The target is the Filamentation induced by cAMP protein Fic-like C-terminal domain-containing protein from Bacteroidales.

Target sequence: MELLIQKMEDSYMTMRNMADVCDIKDLKYFRESYITPALEEGLIERLYPNQPKHPKQQYRLTEMAKEWLTSNAK

Starting nanobody, numbered sequentially along the chain: QVQLVESGGGLVQAGGSLRLSCAASGFTDGILIYAWFRRAPGKEREFVAAITVLRGYPFYTDSVKGRFTISRDHAKNTVSLQMNSLRPEDTAVYYCAAQVLEYDGSQRVYRFYWGQGTRVTVSA

Backbone model:
């Protein structure tokens, strides 16, 4: 989980892009072990919150998570 | 009304330990994330540690990794920061913070709340 949060930048990313930066090839495993937990914990948020299965769905850090990483990166 | 109240600050010698606690009260919607920030004299507030409530994912700033441990008591709505091997540069006012997912009708809104702070002084 920490690896995902540290690899994300201040932008929306697709699940595939997020899995690639984490060097994880199994997208089903990545969704279940990283995306779903991160959404439930309030670490990331959807671009289309009312359409969880939107074909162009993307994710970004919540504002709180972004502020932590920005502070930590500096 | 919502409230975060820190405790456990004080004066300690370098190499010593302190345990900070933060009690959360008045939150009708669940807290998702607890965090600790600190502000040293003459500096901007900086992130120290965070923990997610449901699964307990911990996060630390690099300068405290291996020395500080964040934990939460889900049943008591408290978060703690165990600070070991303290250094003079850890001297600061430490603030508890919480991210809450609140409902405004059918919309979900993330809100961020701060405590008043507790002073930690580490002498050489």
């Amino acid at each position: 989980m920490e690896l995902l949060i540290q690899k994300m930048e201040d932008s929306y990313m697709t699940m595939r892009n997020m899995a690639d930066v984490c060097d994880i090839k199994d997208l089903k495993y990545f969704r279940e072990s990283y995306i779903t937990p991160a959404l439930e914990e309030g670490l990331i948020e959807r671009l289309y919150p009312n359409q969880p299965k939107h074909p162009k769905q993307q994710y970004r850090l919540t504002e709180m998570a972004k502020e932590w990483l920005t502070s930590n990166a500096k | 009304q919502v409230q975060l109240v820190e405790s456990g600050g004080g004066l300690v010698q370098a190499g010593g330990s302190l345990r900070l606690s933060c009690a959360a009260s008045g939150f009708t919607d669940g807290i998702l994330i607890y965090a600790w920030f600190r502000r040293a004299p003459g500096k901007e507030r900086e992130f120290v540690a965070a923990i997610t409530v449901l699964r307990g994912y911990p996060f630390y700033t690099d300068s405290v990794k291996g020395r500080f441990t964040i934990s939460r008591d889900h049943a008591k709505n408290t978060v703690s920061l165990q600070m070991n091997s303290l250094r003079p540069e850890d001297t600061a006012v430490y603030y508890c913070a919480a991210q809450v997912l609140e409902y405004d009708g059918s919309q979900r809104v993330y809100r961020f709340y701060w405590g008043q702070g507790t002073r930690v002084t580490v002498s050489a």

Every structure here, and every gain, loss or tie, is a computational estimate rather than a measurement.

Is the nanobody's Q99R mutant predicted to be affinity-enhancing, affinity-reducing or neutral? Gln99, in the CDR3 loop, rests against the target's Met64. The prediction is affinity-reducing, so the starting sequence remains our working design. The mutant yields no reliable pose, leaving no contacts to explain the drop, though a longer, charged side chain may be hard to accommodate here.

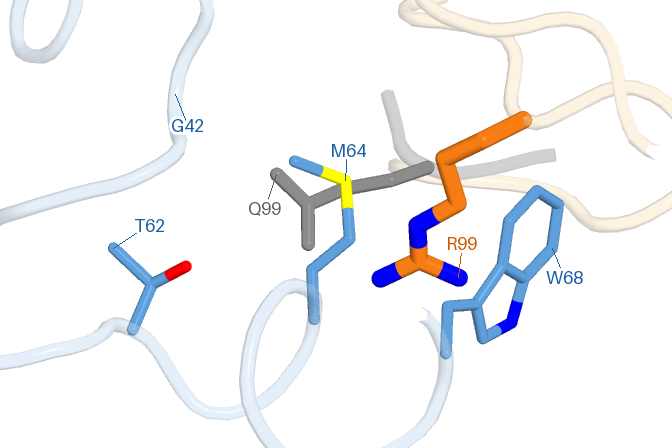
Q99R, with the old side chain in gray, the new one in orange, and target residues Gly42, Thr62, Met64 and Trp68 in blue. These views use one predicted model apiece and draw its polar contacts as dashes; a bond that most other predictions lack is treated as absent in the text.

If we make R108P, do we lose affinity? Arg108, also in CDR3, has no consistent partner on the target. No, predicted affinity rises sharply, and this becomes the working design. Pro108 sits against the target's Pro49, and the nanobody shifts: its Ile33, Ala35 and Phe37 leave target Trp68, the latter two meet Met64, and Phe37 also reaches Glu67. Proline may help both by stiffening the loop and by offering a compact nonpolar surface.

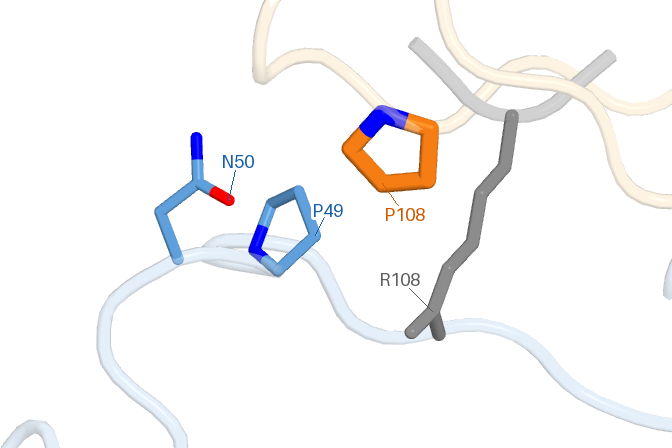
R108P beside the target's Pro49 and Asn50.

How does a mutant with T52F and V53Y fare against the working design? In CDR2, Thr52 hydrogen-bonds to the target's Glu41 and nestles against it and Leu43, while Val53 only grazes Glu41. The pair is predicted to fare far worse and is dropped. No dependable pose emerges. Two aromatic rings may crowd the site, but their effects cannot be separated here.

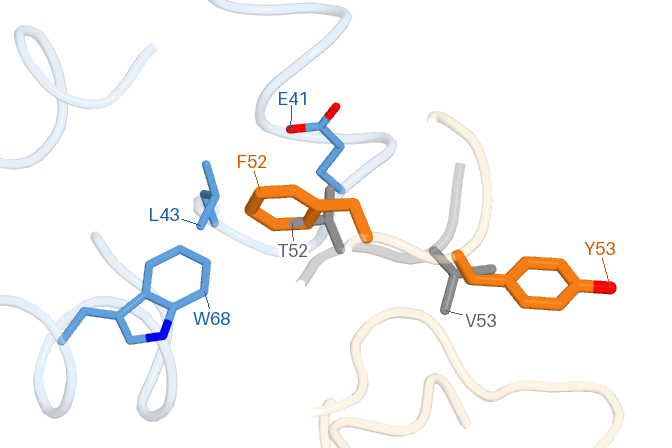
T52F and V53Y with target residues Glu41, Leu43 and Trp68.

Would S106G with P108V enhance affinity, reduce it or leave it alone? In CDR3, Ser106 brushes the target's Asn50 and Pro108 leans on its Pro49. Predicted affinity is reduced, so neither is kept. Gly106 gains a backbone hydrogen bond to Asn50 and Val108 still meets Pro49, but target Glu41 loses its packing with nanobody Leu32 and its backbone hydrogen bond with Leu54. Either substitution could loosen the loop, which may outweigh the new bond.

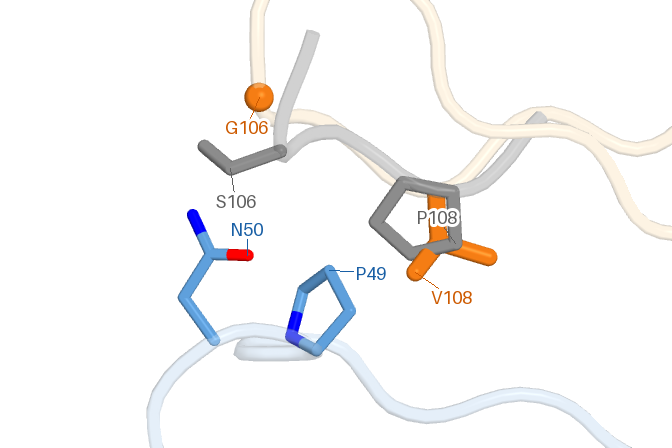
S106G and P108V near the target's Pro49 and Asn50.

Does L54Y cost us affinity? Leu54, in CDR2, lies against the target's Glu40 and Glu41 and makes a backbone hydrogen bond to the latter. No, modelled affinity is about the same, and leucine stays. Tyrosine keeps the Glu40 contact and the hydrogen bond, though not the packing against Glu41, suggesting that the exact side chain matters little.

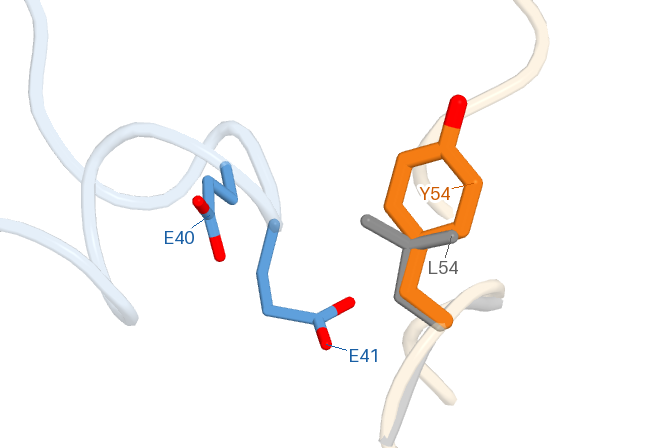
L54Y next to target residues Glu40 and Glu41.

How does Q99S compare with the working design? In the current pose, CDR3's Gln99 hydrogen-bonds to the backbone of the target's Gly42 and Met64 and also packs against Met64. The mutant is predicted to fare worse and is set aside. Ser99 touches target Trp68 instead, and the nanobody shifts, moving its Ala35 and Phe37 from Met64 to Trp68. Serine is probably too short to make glutamine's bonds; given the arginine result, the site seems to suit a neutral side chain of intermediate reach.

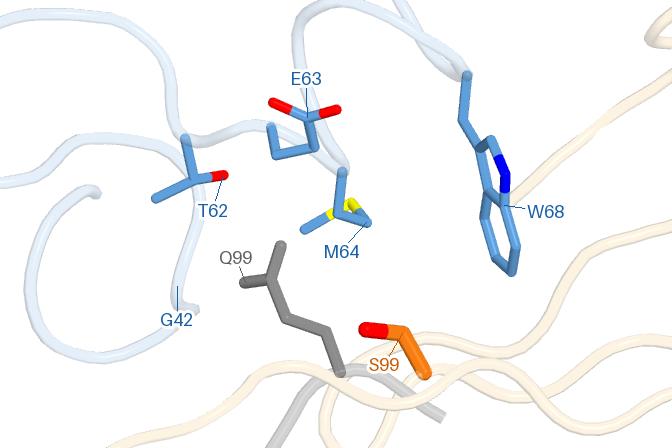
Q99S among the target's Gly42, Thr62, Glu63, Met64 and Trp68.

Should we class L54K as enhancing, reducing or neutral? It replaces the CDR2 leucine that touches the target's acidic Glu40 and Glu41. The computed effect on affinity is about neutral, so the working design is unchanged. Lys54 forms a salt bridge with Glu40 and keeps the backbone bond to Glu41, while nanobody Leu32 loses its Glu41 contact. The bridge may only repay the lost packing and the cost of drawing charges out of water.

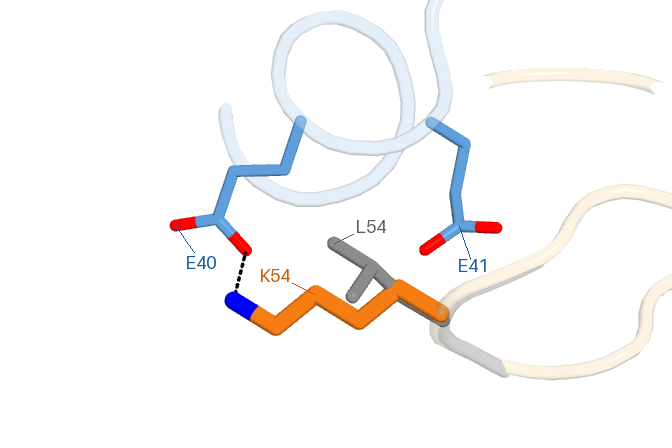
L54K alongside the target's Glu40 and Glu41.

If we make I33W, does affinity suffer? Ile33, in CDR1, presses against the target's Met64. Yes, predicted affinity falls steeply, and isoleucine stays. The mutant cannot be placed on the target with confidence. A plausible reading is that tryptophan's double ring is too large for the space isoleucine fills.

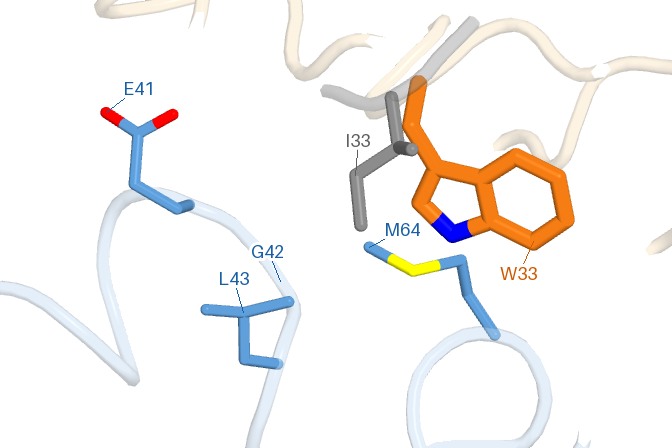
I33W with target residues Glu41, Gly42, Leu43 and Met64.

How does L32K fare, one position earlier in CDR1? Leu32 lies against the target's Glu41 and Gly42. It is predicted to fare better and joins R108P in the working design. Lys32 only skims target Glu40, Glu41 and Gly42. Elsewhere in the nanobody, Tyr110 gains contact with Gly42, Leu54 loses its backbone bond to Glu41, and Arg55 leaves target Pro37. These contacts do not clearly explain the gain, though longer-range attraction to the two glutamates could contribute.

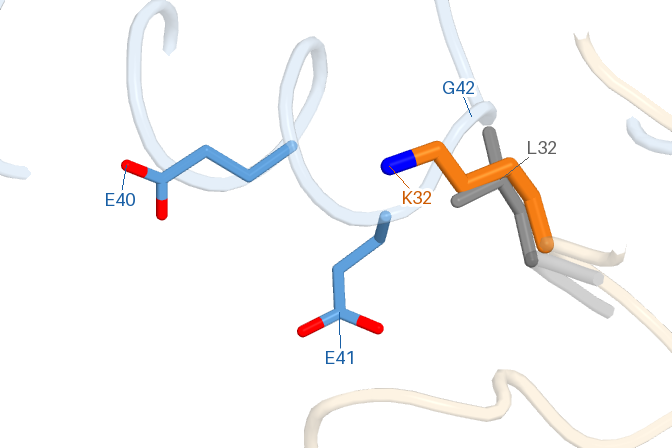
L32K near the target's Glu40, Glu41 and Gly42.

Is T52R expected to raise affinity, lower it or make no difference? Thr52 is the CDR2 residue tucked against the target's Glu41 and Leu43, with a hydrogen bond to Glu41. It lowers predicted affinity greatly and is not kept. There is no trustworthy pose to inspect. Arginine could in principle pair with glutamate, but this spot probably lacks room for so large a residue, whatever its charge.

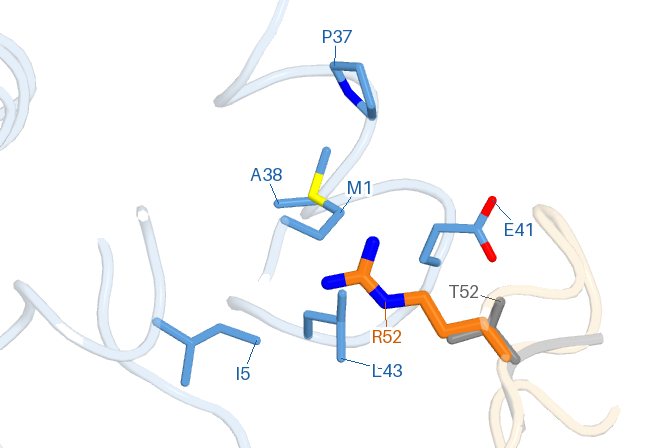
T52R laid onto the working design's pose, with target residues including Pro37, Glu41 and Leu43.

Do we lose affinity by combining P58T and F112L? Pro58, in CDR2, lightly touches the target's Glu2, and Phe112, in CDR3, covers its Glu63 and Met64. No, we gain predicted affinity, and both substitutions are carried forward. Thr58 remains marginal to Glu2, and Leu112 keeps only Glu63. Nanobody Ile33 now reaches target Leu43, Leu54 regains its backbone bond to Glu41, and Arg55 returns to Pro37, although Ala50 loses Met64. The loops may be seating better, but neither substitution can take the credit alone.

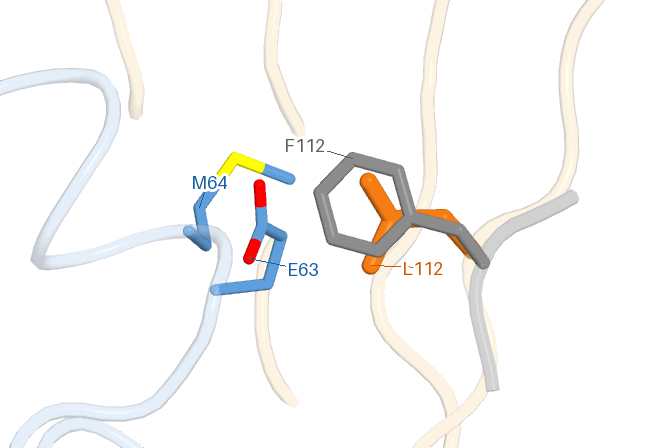
F112L beside the target's Glu63 and Met64.

How does the mutant carrying F59W and Y110Q measure up? CDR2's Phe59 contacts the target's Glu2, Ile5, Leu43 and Trp68, while CDR3's Tyr110 lies across its Gly42, Glu45 and Thr62. It is predicted to fare far worse, and both are discarded. Trp59 retains just Leu43 and Trp68, and Gln110 just Thr62. Nanobody Ile33 and Thr52 also lose Leu43, and Phe47 loses Trp68. Poorer packing is the likely cause, though either substitution could bear most of the blame.

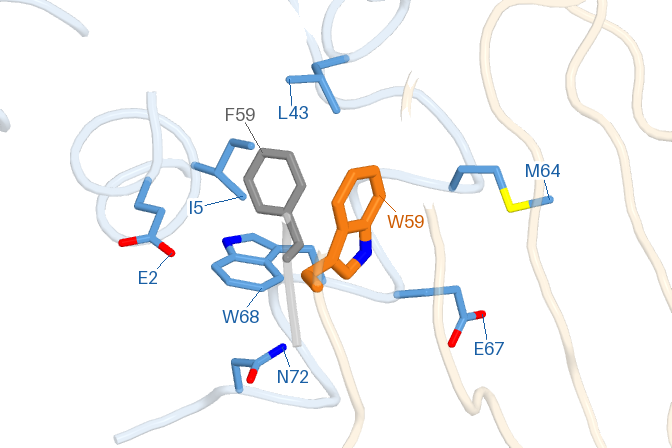
F59W among target residues including Glu2, Ile5, Leu43 and Trp68.

Where does F59Y fall: enhancing, reducing or neutral? It adds one hydroxyl to the CDR2 ring that sits among the target's Glu2, Ile5, Leu43 and Trp68. It reduces computed affinity, so phenylalanine stays. Tyrosine keeps those partners, but nanobody Ile33 and Thr52 slip off Leu43, and Leu54 off target Glu40. Fitting a polar group into this largely nonpolar patch may unsettle its neighbors.

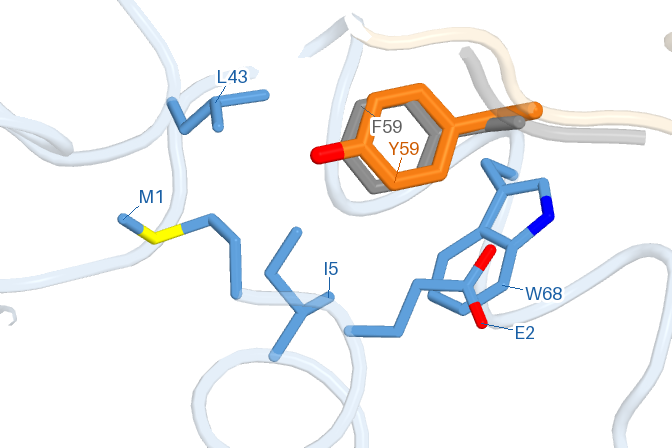
F59Y with the target's Met1, Glu2, Ile5, Leu43 and Trp68.

Would Q107H give up any affinity? Gln107, in CDR3, makes only glancing contact with the target's Pro49 and Asn50. No, affinity is predicted to hold roughly level, and the working design keeps glutamine. Histidine touches the same residues just as lightly, so this position probably contributes little with either side chain.

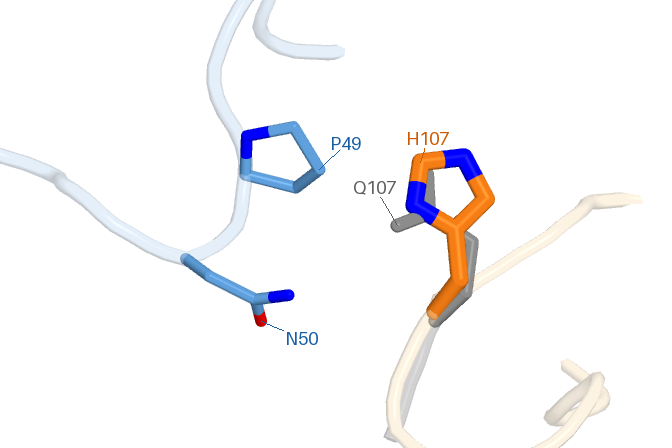
Q107H near target residues Pro49 and Asn50.

How does T52Y fare on its own? It removes the small CDR2 threonine that hydrogen-bonds to the target's Glu41 and fits against Leu43. It fares far worse in the prediction and is dropped. Again no reliable pose results. Every mutant with a large residue at position 52 has fallen sharply, which points to limited space, perhaps compounded by losing threonine's hydrogen bond.

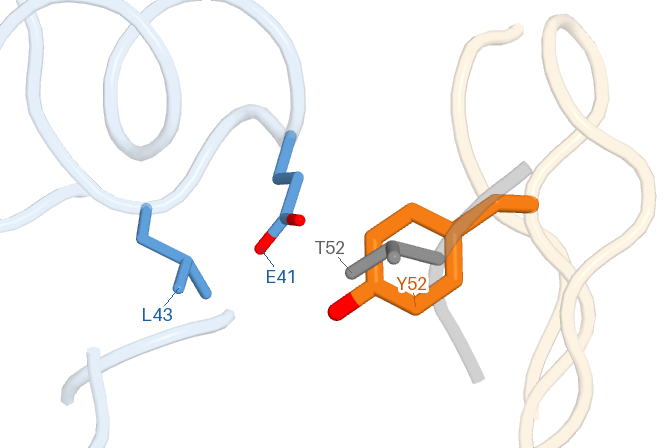
T52Y next to the target's Glu41 and Leu43.

Does Y110K count as affinity-enhancing, affinity-reducing or neutral? Tyr110, in CDR3, spans the target's Gly42, Glu45 and Thr62. It is modelled as affinity-reducing, so tyrosine remains. Lys110 forms a salt bridge with Glu45 and still touches Thr62, but loses Gly42. A flexible charged chain seems a poor trade for the broad surface of a ring.

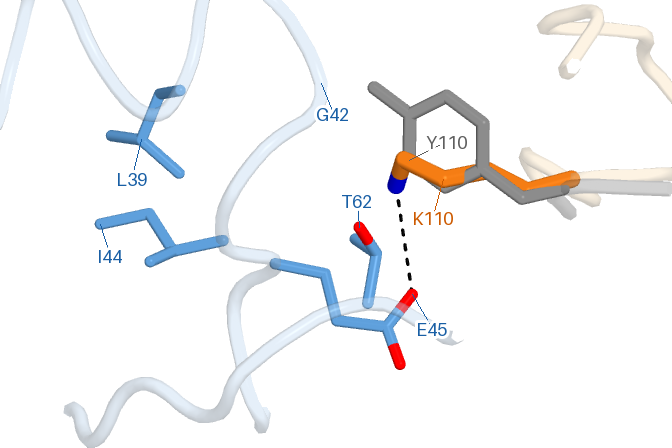
Y110K with target residues Leu39, Gly42, Ile44, Glu45 and Thr62.

If we make F59Q, do we lose affinity? This removes the CDR2 ring that contacts the target's Glu2, Ile5, Leu43 and Trp68. Yes, predicted affinity drops a long way, and the substitution is not kept. Gln59 hydrogen-bonds to Glu2 and still meets Trp68, but lets go of Ile5 and Leu43. Nearby, nanobody Thr52 loses Leu43, Leu54 its backbone bond to Glu41, and Arg55 its Pro37 contact. The new hydrogen bond apparently cannot replace the hydrophobic packing.

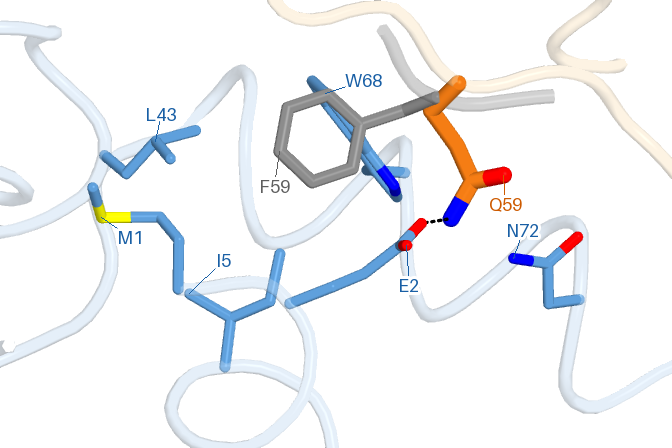
F59Q among the target's Met1, Glu2, Ile5, Leu43, Trp68 and Asn72.

The best design of the series carries L32K, P58T, R108P and F112L. It is predicted to bind far better than the starting nanobody, with a confidently modelled interface.

Final sequence: QVQLVESGGGLVQAGGSLRLSCAASGFTDGIKIYAWFRRAPGKEREFVAAITVLRGYTFYTDSVKGRFTISRDHAKNTVSLQMNSLRPEDTAVYYCAAQVLEYDGSQPVYRLYWGQGTRVTVSA

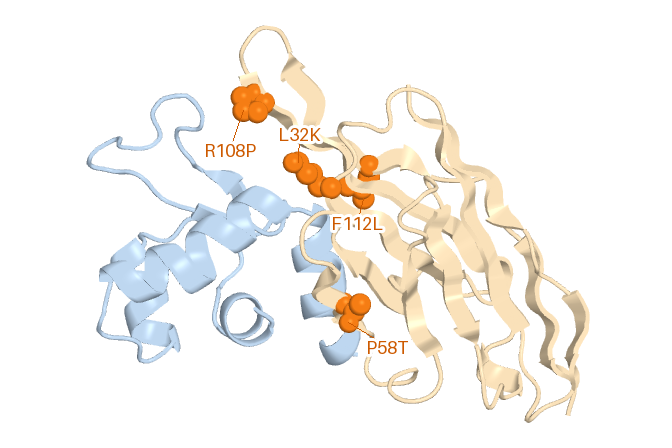
The whole final complex, with the target in pale blue, the nanobody in pale orange, and side chains that differ from the start as orange spheres.

For this target, the predictions favor a close fit over Leu43, Met64 and Trp68, with polar partners for Glu40 and Glu41. In the nanobody's CDR2, that means a small, hydrogen-bonding threonine at 52 and a plain phenylalanine ring at 59. In CDR3, they favor glutamine at 99 to reach the target's backbone, proline at 108 against target Pro49, and tyrosine's broad ring at 110. CDR1 does best with lysine at 32 and the moderately sized isoleucine at 33, while Thr58 and Leu112 are supported only as a pair.

The modelled interface also rests on nanobody Arg55, which forms salt bridges with both glutamates, and on framework Phe37 and Phe47 against the target's Met64 to Ser71 helix, although none of these was varied. Positions 54 and 107 tolerate the substitutions tried without benefiting. The predictions argue against bulky residues at 33 or 52, against arginine or serine at 99, and against trading a well-seated ring at 59 or 110 for a hydrogen bond or salt bridge.